# Redesigning a minibinder against a MarR family regulator

The site on this target, a MarR family transcriptional regulator from Spirochaetales, poses a mixed chemical problem. Leucines and phenylalanines form an oily surface alongside charged side chains and polar loops. A binder has to cover the oily parts without burying polar groups that then lack a partner.

Target sequence: MKNELHNELLHSLFMLKKFTHTFRPAVPPKEDEMSLVSFTLLYYIKEHKGDLSGEKIRNALSVTKPAVSQMLAVLEKKGFLTREINKENRRCIVLSLTEKGTRFIEKTEKETEKRLAGIISRFGKNETRSLITLINRFLAITEER

Starting minibinder, 63 residues: GKPTEEEVEEYFFIARNPELADEGLDIFLEYGEYLSDEDREKLFAAVYLSYLALVIYYLVVYA

Predicted structure:
């Protein structure tokens, strides 16, 4: 039983991997295309404005301090966000979306909602909610590293 | 041999980045046996979740 469940998890992982390779773009992303991680960072900033430290960002995205710095620098150079050191707590960064960043996230959210609506309808609202709950429980396993 | 804490931190950095999911899986398969049971389980979960994030992203972008 235990080995069977481990094998089922491993099999499902390889099925997920196979799926990503089936749909992976053959060409590099265009300049106006945003990576998943960068989009997630901008979305996180939108939801947590004014309460962001480098440590909170690293924990939320599970990335190293240099990787966070690099991503922030790229997004700032592209005009999606601004950053400053918090004058009251120098260990924290004050991050804000620019007007360009805000419009991009809002447009992407609208497009994402449209594209997901059909999948959620076929999969089921209750099933989707259950999936989210299970994903969050699985995520909790990884958060203490 | 057994990896250092700095090396383990690098493994998790890679595994938790969905854009590096293939690299994370390679690390899990090659080095996972040298980790504690707890770290091995956490690394597997991180790799799994990275692929799941990619699947969801591609469904959003290309579906």
């Amino acid at each position: 039983m235990k080995n069977e469940l481990h094998n089922e998890l491993l099999h499902s992982l390889f099925m997920l991997k196979k799926f990503t390779h089936t749909f992976r773009p053959a060409v590099p992303p265009k300049e106006d295309e945003m990576s998943l991680v960068s989009f997630t960072l901008l979305y996180y900033i939108k939801e947590h404005k004014g309460d962001l430290s480098g440590e909170k960002i690293r924990n939320a995205l599970s990335v190293t301090k240099p990787a966070v710095s690099q991503m922030l620098a790229v997004l700032e150079k592209k005009g999606f966000l601004t950053r400053e050191i918090n004058k009251e707590n120098r260990r924290c960064i004050v991050l804000s979306l620019t007007e360009k960043g805000t419009r991009f996230i809002e447009k992407t959210e609208k497009e994402t909602e449209k594209r997901l609506a059909g999948i959620i309808s076929r999969f089921g609202k209750n099933e989707t909610r259950s999936l989210i709950t299970l994903i969050n429980r699985f995520l909790a396993i990884t958060e203490e590293r | 041999g057994k990896p250092t804490e700095e090396e383990v931190e690098e493994y998790f950095f890679i595994a938790r980045n969905p854009e590096l999911a293939d690299e994370g899986l390679d690390i899990f398969l090659e080095y996972g046996e040298y980790l504690s049971d707890e770290d091995r389980e956490k690394l597997f979960a991180a790799v799994y979740l990275s692929y799941l994030a990619l699947v969801i992203y591609y469904l959003v972008v290309y579906a």

All structures and binding outcomes here are computed predictions, not assay results. Each round alters the parent sequence, meaning the best design so far, and is compared with it. Changed positions always belong to the binder.

## Round 1: V to I at position 47

How does V to I at position 47, in helix 3, change predicted affinity for the target?

Result: It probably leaves it unchanged. V47 rests against target L13, which the larger isoleucine only grazes. New contacts elsewhere, including a salt bridge from binder E9 to target R145, bring no net benefit. The parent sequence stays.

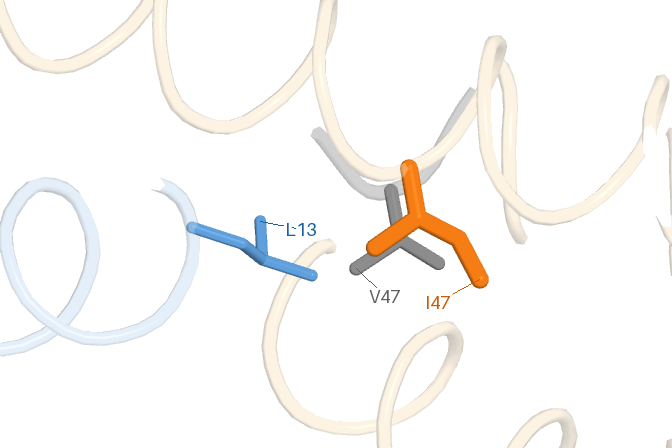
V to I at position 47 beside target L13, with the old side chain gray, the new one orange and target residues blue. Dashes in these pictures mark polar contacts in a single prediction; the text counts only contacts that most of the models share.

## Round 2: E to D at position 19

Hypothetically, would E to D at position 19, in the loop after helix 1, make binding worse or better?

Result: Better, by prediction. E19 hydrogen-bonds to target S35 and touches V37. D19 keeps both contacts and adds hydrogen bonds to the backbone of target L36 and V37, while binder L54, V61 and Y62 also gain contacts. Backbone NH groups are good partners for a carboxylate, which may explain the gain. This becomes the parent sequence.

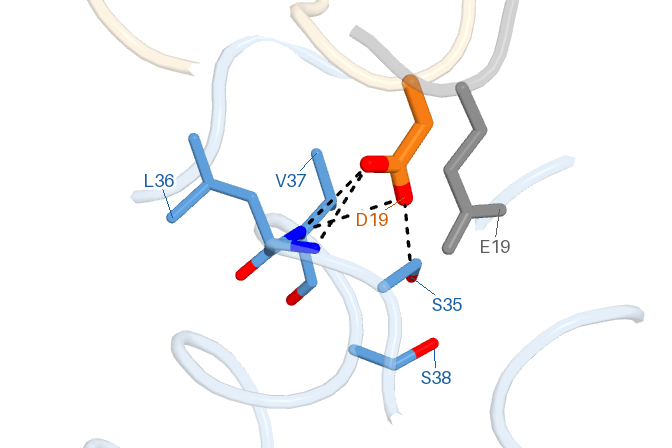
E to D at position 19, with target S35, L36, V37 and S38.

## Round 3: R to N at position 16 and Y to N at position 51

Is this pair, in helices 1 and 3 respectively, predicted to be affinity-enhancing, affinity-reducing or affinity-neutral?

Result: Strongly affinity-reducing in the model. In the parent sequence, R16 hydrogen-bonds to the backbone of target T142, and Y51 lies across target L13, L16 and K17. The variant has no reliable bound structure. Swapping a broad ring for a small amide on an oily surface is a plausible cause, but the two effects are not separated. Both changes are dropped.

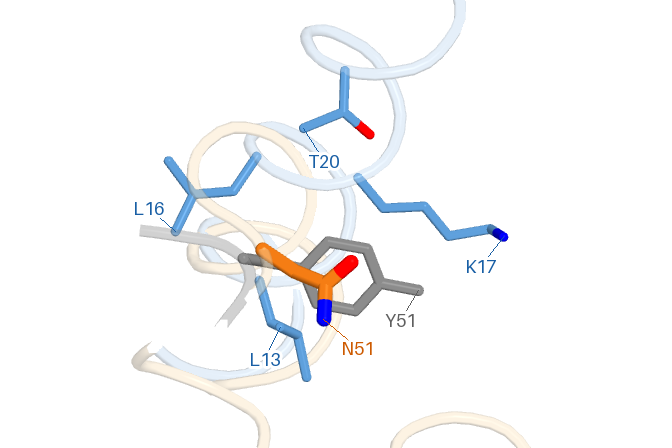
Y to N at position 51, laid onto the earlier design's pose, with target L13, L16, K17 and T20.

## Round 4: Y to Q at position 48

Predict the consequence of Y to Q at position 48, in helix 3, for target engagement.

Result: Probably much weaker engagement. Y48 nestles among target L9, S12, L13, L16 and F138 and hydrogen-bonds to S12. With glutamine, the binder cannot be placed with confidence. An amide can form hydrogen bonds, but presumably cannot replace the ring's nonpolar surface. Y48 is kept.

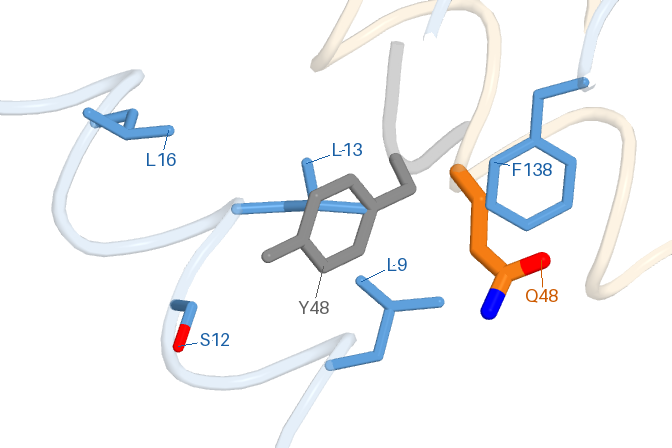
Y to Q at position 48, with target L9, S12, L13, L16 and F138.

## Round 5: L to V at position 52

Is the binder predicted to bind better with L to V at position 52, in helix 3?

Result: No, predicted binding is about the same. L52 sits against target L16 and I135, which the shorter valine scarcely reaches. Close packing here appears dispensable, at least with a nonpolar replacement. The parent sequence stays.

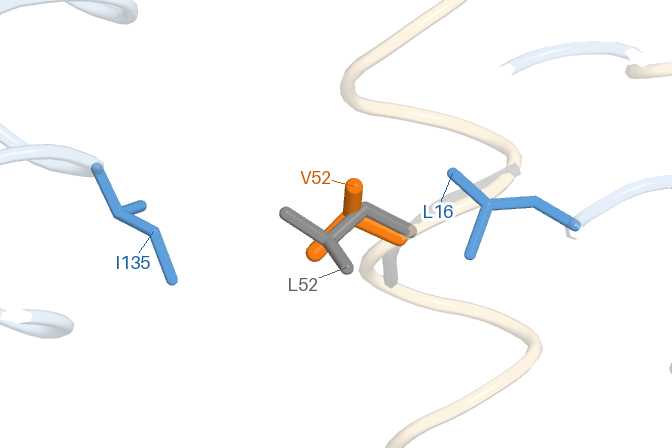
L to V at position 52, with target L16 and I135.

## Round 6: V to I at position 60

How does V to I at position 60, late in helix 3, change predicted affinity?

Result: It probably leaves it unchanged. Both residues touch target T112 and L116 and hydrogen-bond through their backbone to R115, so the extra carbon finds no new partner. Binder K42 loses its contacts with target E144, and binder Y62 with target F23, at no evident cost. The change is not kept.

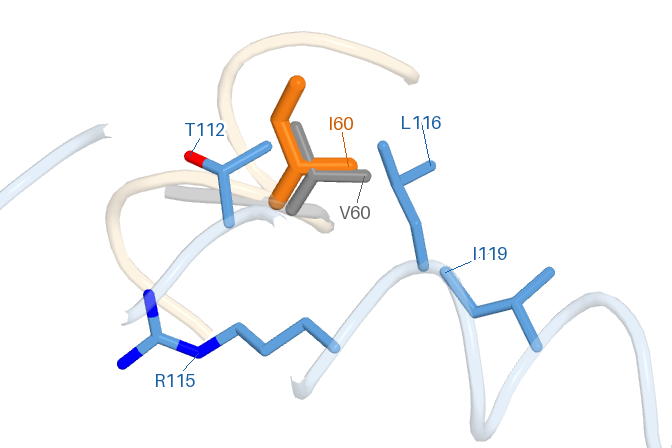
V to I at position 60, with target T112, R115, L116 and I119.

## Round 7: K to E at position 42

Hypothetically, would K to E at position 42, early in helix 3, make binding worse or better?

Result: Neither, by prediction. K42 touches target I141 and E144 and hydrogen-bonds to the E144 backbone, whereas E42 merely brushes T142. Tolerance of a charge reversal suggests that these contacts near the target's C-terminus contribute little. The parent sequence stays.

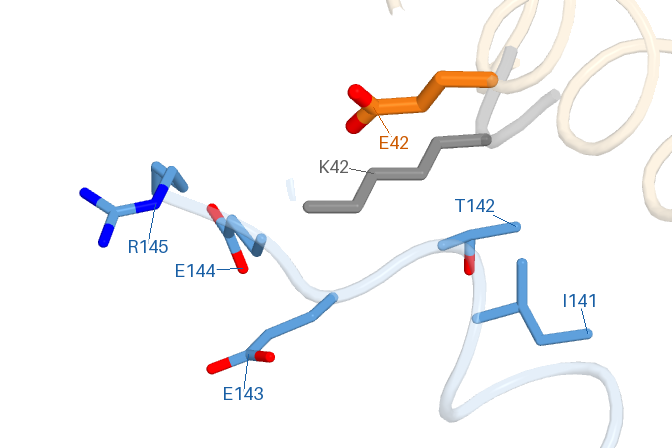
K to E at position 42, with target I141 through R145.

## Round 8: E to D at position 38 and A to Q at position 63

Categorise the predicted effect of this pair, in helix 3 and at the binder's C-terminus: affinity-enhancing, affinity-reducing or affinity-neutral.

Result: Affinity-neutral in the model. E38 lies near the like-charged target E144, while D38 makes no consistent contact. Position 63 trades target F23 for R115, and binder Y62 also leaves F23. Any relief from repulsion may be small or offset by these shifts. Neither change is kept.

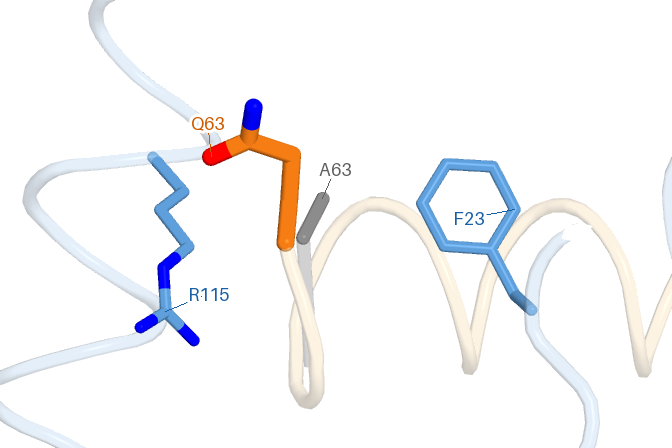
A to Q at position 63, with target F23 and R115.

## Round 9: R to L at position 16

Predict the consequence of R to L at position 16, in helix 1, for target engagement.

Result: Probably no change in engagement. Leucine gives up the hydrogen bond to the target T142 backbone and finds no lasting partner, while binder A45 gains contact with target I141. Arginine thus seems dispensable, which points toward Y51 in round 3, although asparagine at 16 is not tested alone. The parent sequence stays.

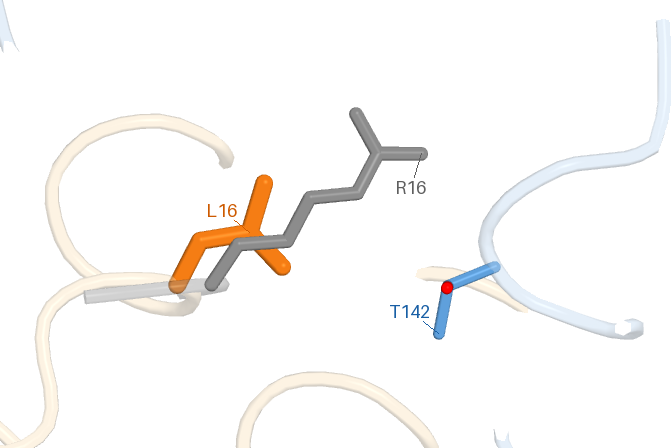
R to L at position 16, with target T142.

## Round 10: Y to T at position 57

Is the binder predicted to bind better with Y to T at position 57, in helix 3?

Result: No, predicted binding is far worse. Y57 hydrogen-bonds to the backbone of target M34 and lies against S35, L36 and F39. The threonine variant yields no dependable complex. Threonine has a hydroxyl too, but probably lacks the reach and surface to do either job. Y57 is kept.

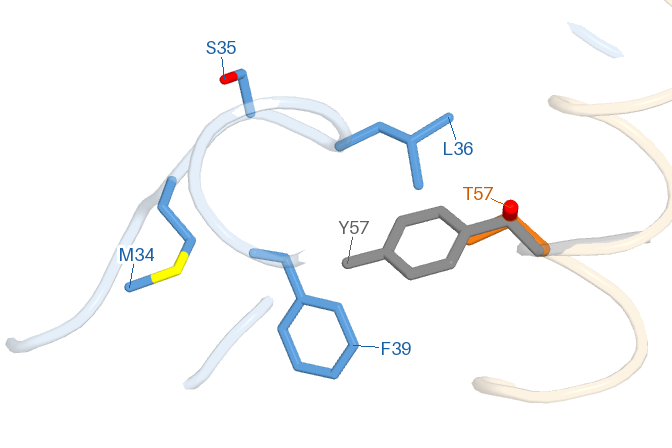
Y to T at position 57, with target M34, S35, L36 and F39.

## Round 11: E to A at position 41 and V to A at position 60

How do these two changes in helix 3 affect predicted affinity?

Result: They probably raise it greatly. Position 41 has no stable target contact before or after. A60 keeps the contact with target L116 and the backbone bond to R115, and replaces packing against T112 with a backbone hydrogen bond. A smaller side chain may let the helix settle closer, and alanine favors helices generally, but neither change can be credited alone. Both enter the parent sequence.

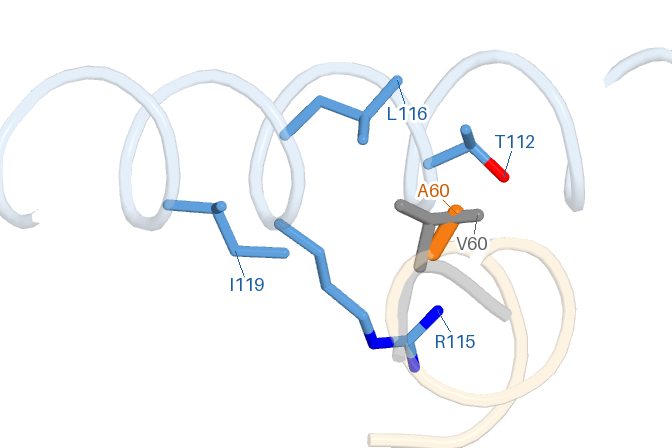
V to A at position 60, with target T112, R115, L116 and I119.

## Round 12: A to P at position 45

Hypothetically, would A to P at position 45, in helix 3, make binding worse or better?

Result: Neither, by prediction. Proline keeps alanine's contact with target F138 and adds I141. Elsewhere the binder gains contacts with target T142 and R145 but loses some with L10, L13 and K17. Proline usually disrupts helices, so the tolerance is surprising, though these shifts may balance out. The parent sequence stays.

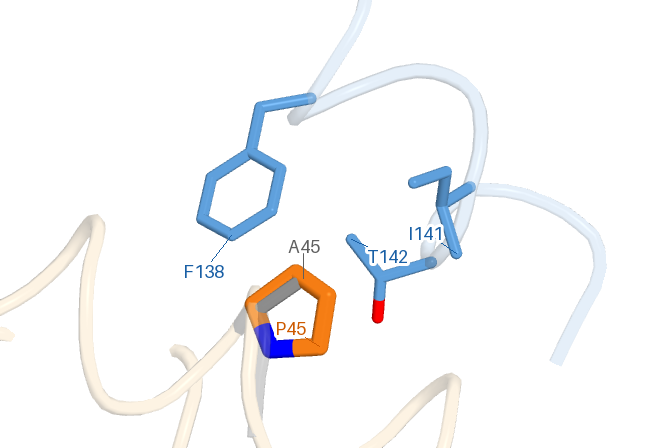
A to P at position 45, with target F138, I141 and T142.

## Round 13: F to E at position 44

Categorise the predicted effect of F to E at position 44, in helix 3: affinity-enhancing, affinity-reducing or affinity-neutral.

Result: Strongly affinity-reducing in the model. F44 covers target L9, L10 and L13, whereas glutamate only hydrogen-bonds to target H6. Farther along, binder A60 and A63 lose backbone bonds to target T112 and R115. A polar bond apparently cannot make up for leaving the leucines uncovered. F44 is kept.

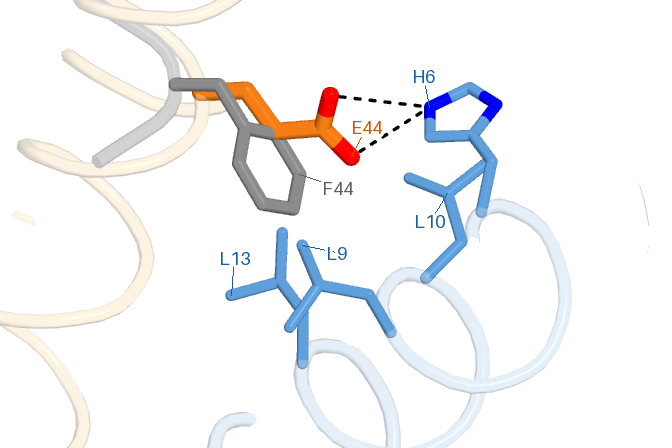
F to E at position 44, with target H6, L9, L10 and L13.

## Round 14: Y to K at position 58

Predict the consequence of Y to K at position 58, in helix 3, for target engagement.

Result: Probably stronger engagement. Y58 touches target F19, T20 and F23. Lysine gives up F19, keeps the other two and forms a salt bridge with target E33. It likely suits this boundary because its carbon chain can pack while its charged tip reaches the acid. This becomes the parent sequence.

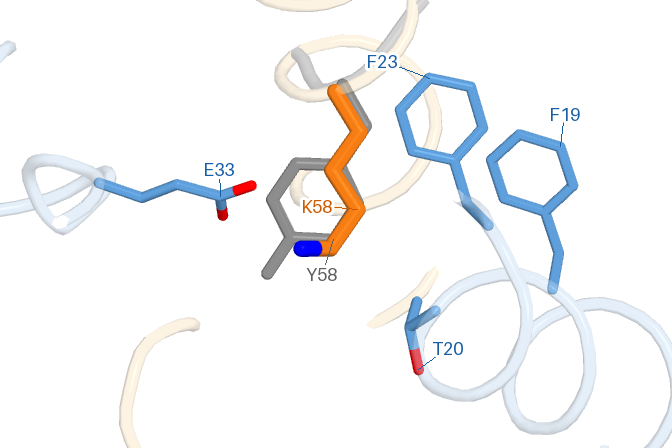
Y to K at position 58, with target F19, T20, F23 and E33.

## Round 15: F to L at position 44 and V to L at position 55

Is the binder predicted to bind better with these two leucines in helix 3?

Result: No, predicted binding is worse. L44 retains target L10 but loses L9 and L13, while position 55 contacts target L16 and F19 as before. Binder D22 and L25 also lose hold of target K17. Poorer leucine coverage would fit round 13, but the change at 55 may contribute. Both are dropped.

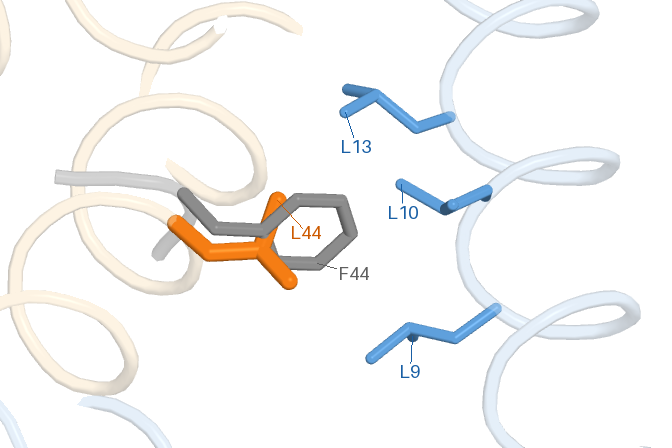
F to L at position 44, with target L9, L10 and L13.

## Round 16: F to Q at position 13

How does F to Q at position 13, in helix 1, change predicted affinity?

Result: It probably leaves it unchanged. Binder F13 leans on target T64, which glutamine hardly touches. A ring resting on a small polar loop residue seems to contribute little. The parent sequence stays.

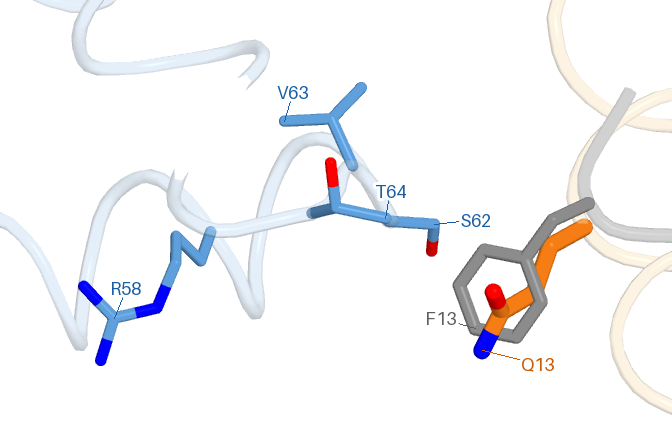
F to Q at position 13, with target R58, S62, V63 and T64.

## Round 17: D to I at position 19 and D to Y at position 22

Hypothetically, would this pair, in the loop and helix 2, make binding worse or better?

Result: Far worse, by prediction. D19 hydrogen-bonds to target S35, L36 and V37, while D22 forms a salt bridge with target K17 and a hydrogen bond with H21. The variant has no trustworthy bound arrangement. Removing both carboxylates probably strands these polar partners, though the share of each is unknown. Both changes are dropped.

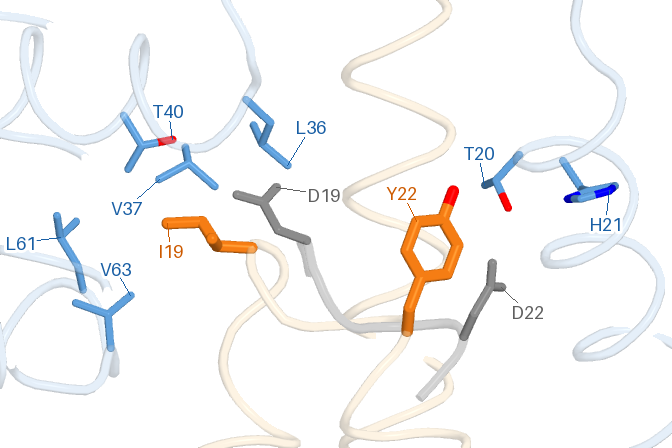
D to I at position 19 and D to Y at position 22, with target residues including H21, L36 and V37.

## Round 18: D to E at position 19 and D to L at position 22

Categorise the predicted effect of this pair at the same positions: affinity-enhancing, affinity-reducing or affinity-neutral.

Result: Strongly affinity-reducing in the model. E19 makes all of D19's contacts here, so the backbone bonds seen in round 2 are not exclusive to aspartate. L22 only skims target K17 and loses H21. That implicates position 22, although round 2 suggests glutamate at 19 also costs something. Both aspartates are kept.

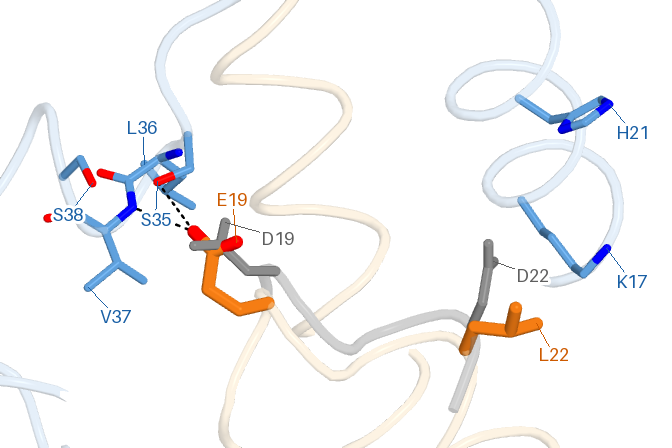
D to E at position 19 and D to L at position 22, with target K17, H21 and S35 through S38.

## Round 19: D to E at position 19 and Y to P at position 48

Predict the consequence of this pair, in the loop and helix 3, for target engagement.

Result: Probably much weaker engagement. No convincing complex emerges to preserve D19's bonds to the target loop or Y48's contacts around target L13 and F138. Proline removes the aromatic ring and may distort the helix. Given round 4, it is the likelier cause, though it is not isolated. Both changes are dropped.

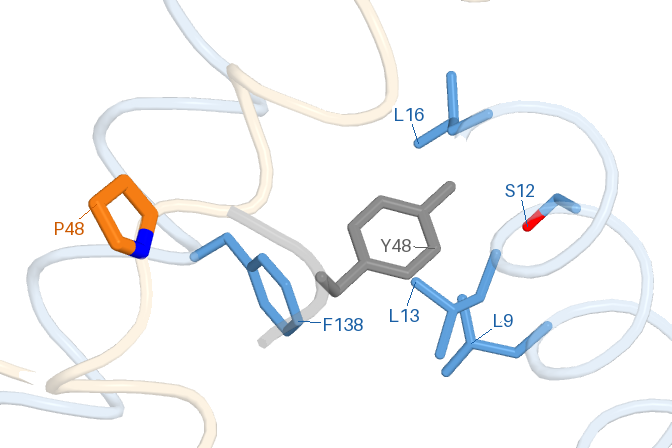
Y to P at position 48, laid onto the earlier design's pose, with target L9, S12, L13, L16 and F138.

## The final design

The best design comes from round 14 and carries E to D at position 19, E to A at position 41, Y to K at position 58 and V to A at position 60. It is predicted to bind far better than the starting design, with a confidently modelled interface.

Final sequence: GKPTEEEVEEYFFIARNPDLADEGLDIFLEYGEYLSDEDRAKLFAAVYLSYLALVIYKLAVYA

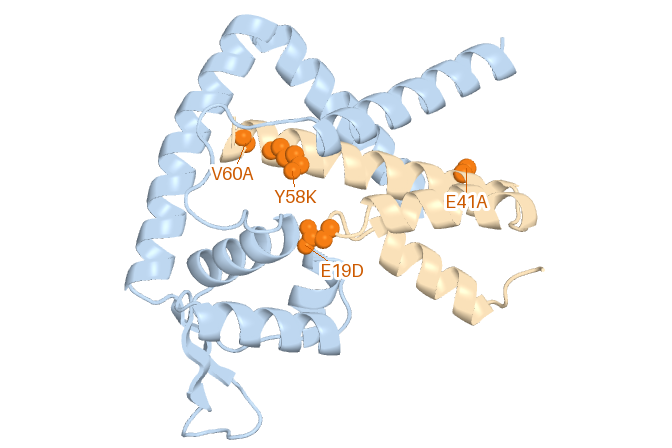
The whole final complex, with the target pale blue, the binder pale orange and side chains that differ from the start as orange spheres.

## What this target wants from a binder

The predictions favor aromatic side chains along helix 3: F44 over the target's leucines, Y48 among target L9, L13, L16 and F138 with a bond to S12, and Y57 against target M34, L36 and F39. Y51 probably belongs with them, though its evidence comes from a paired change.

Around this core, they favor matched polar groups: D19 for the target's S35 to V37 segment, K58 for target E33 and, on paired evidence, D22 for target K17 and H21. Alanines at 41 and 60 are favored together, with the backbone of position 60 bonding to target T112 and R115.

The changes to avoid, by prediction, are smaller or polar replacements for the core aromatics and removal of the acids at 19 and 22. Positions 13, 16, 42, 45, 47 and 52 each accept a substitution without predicted gain or loss, so they appear to allow more freedom.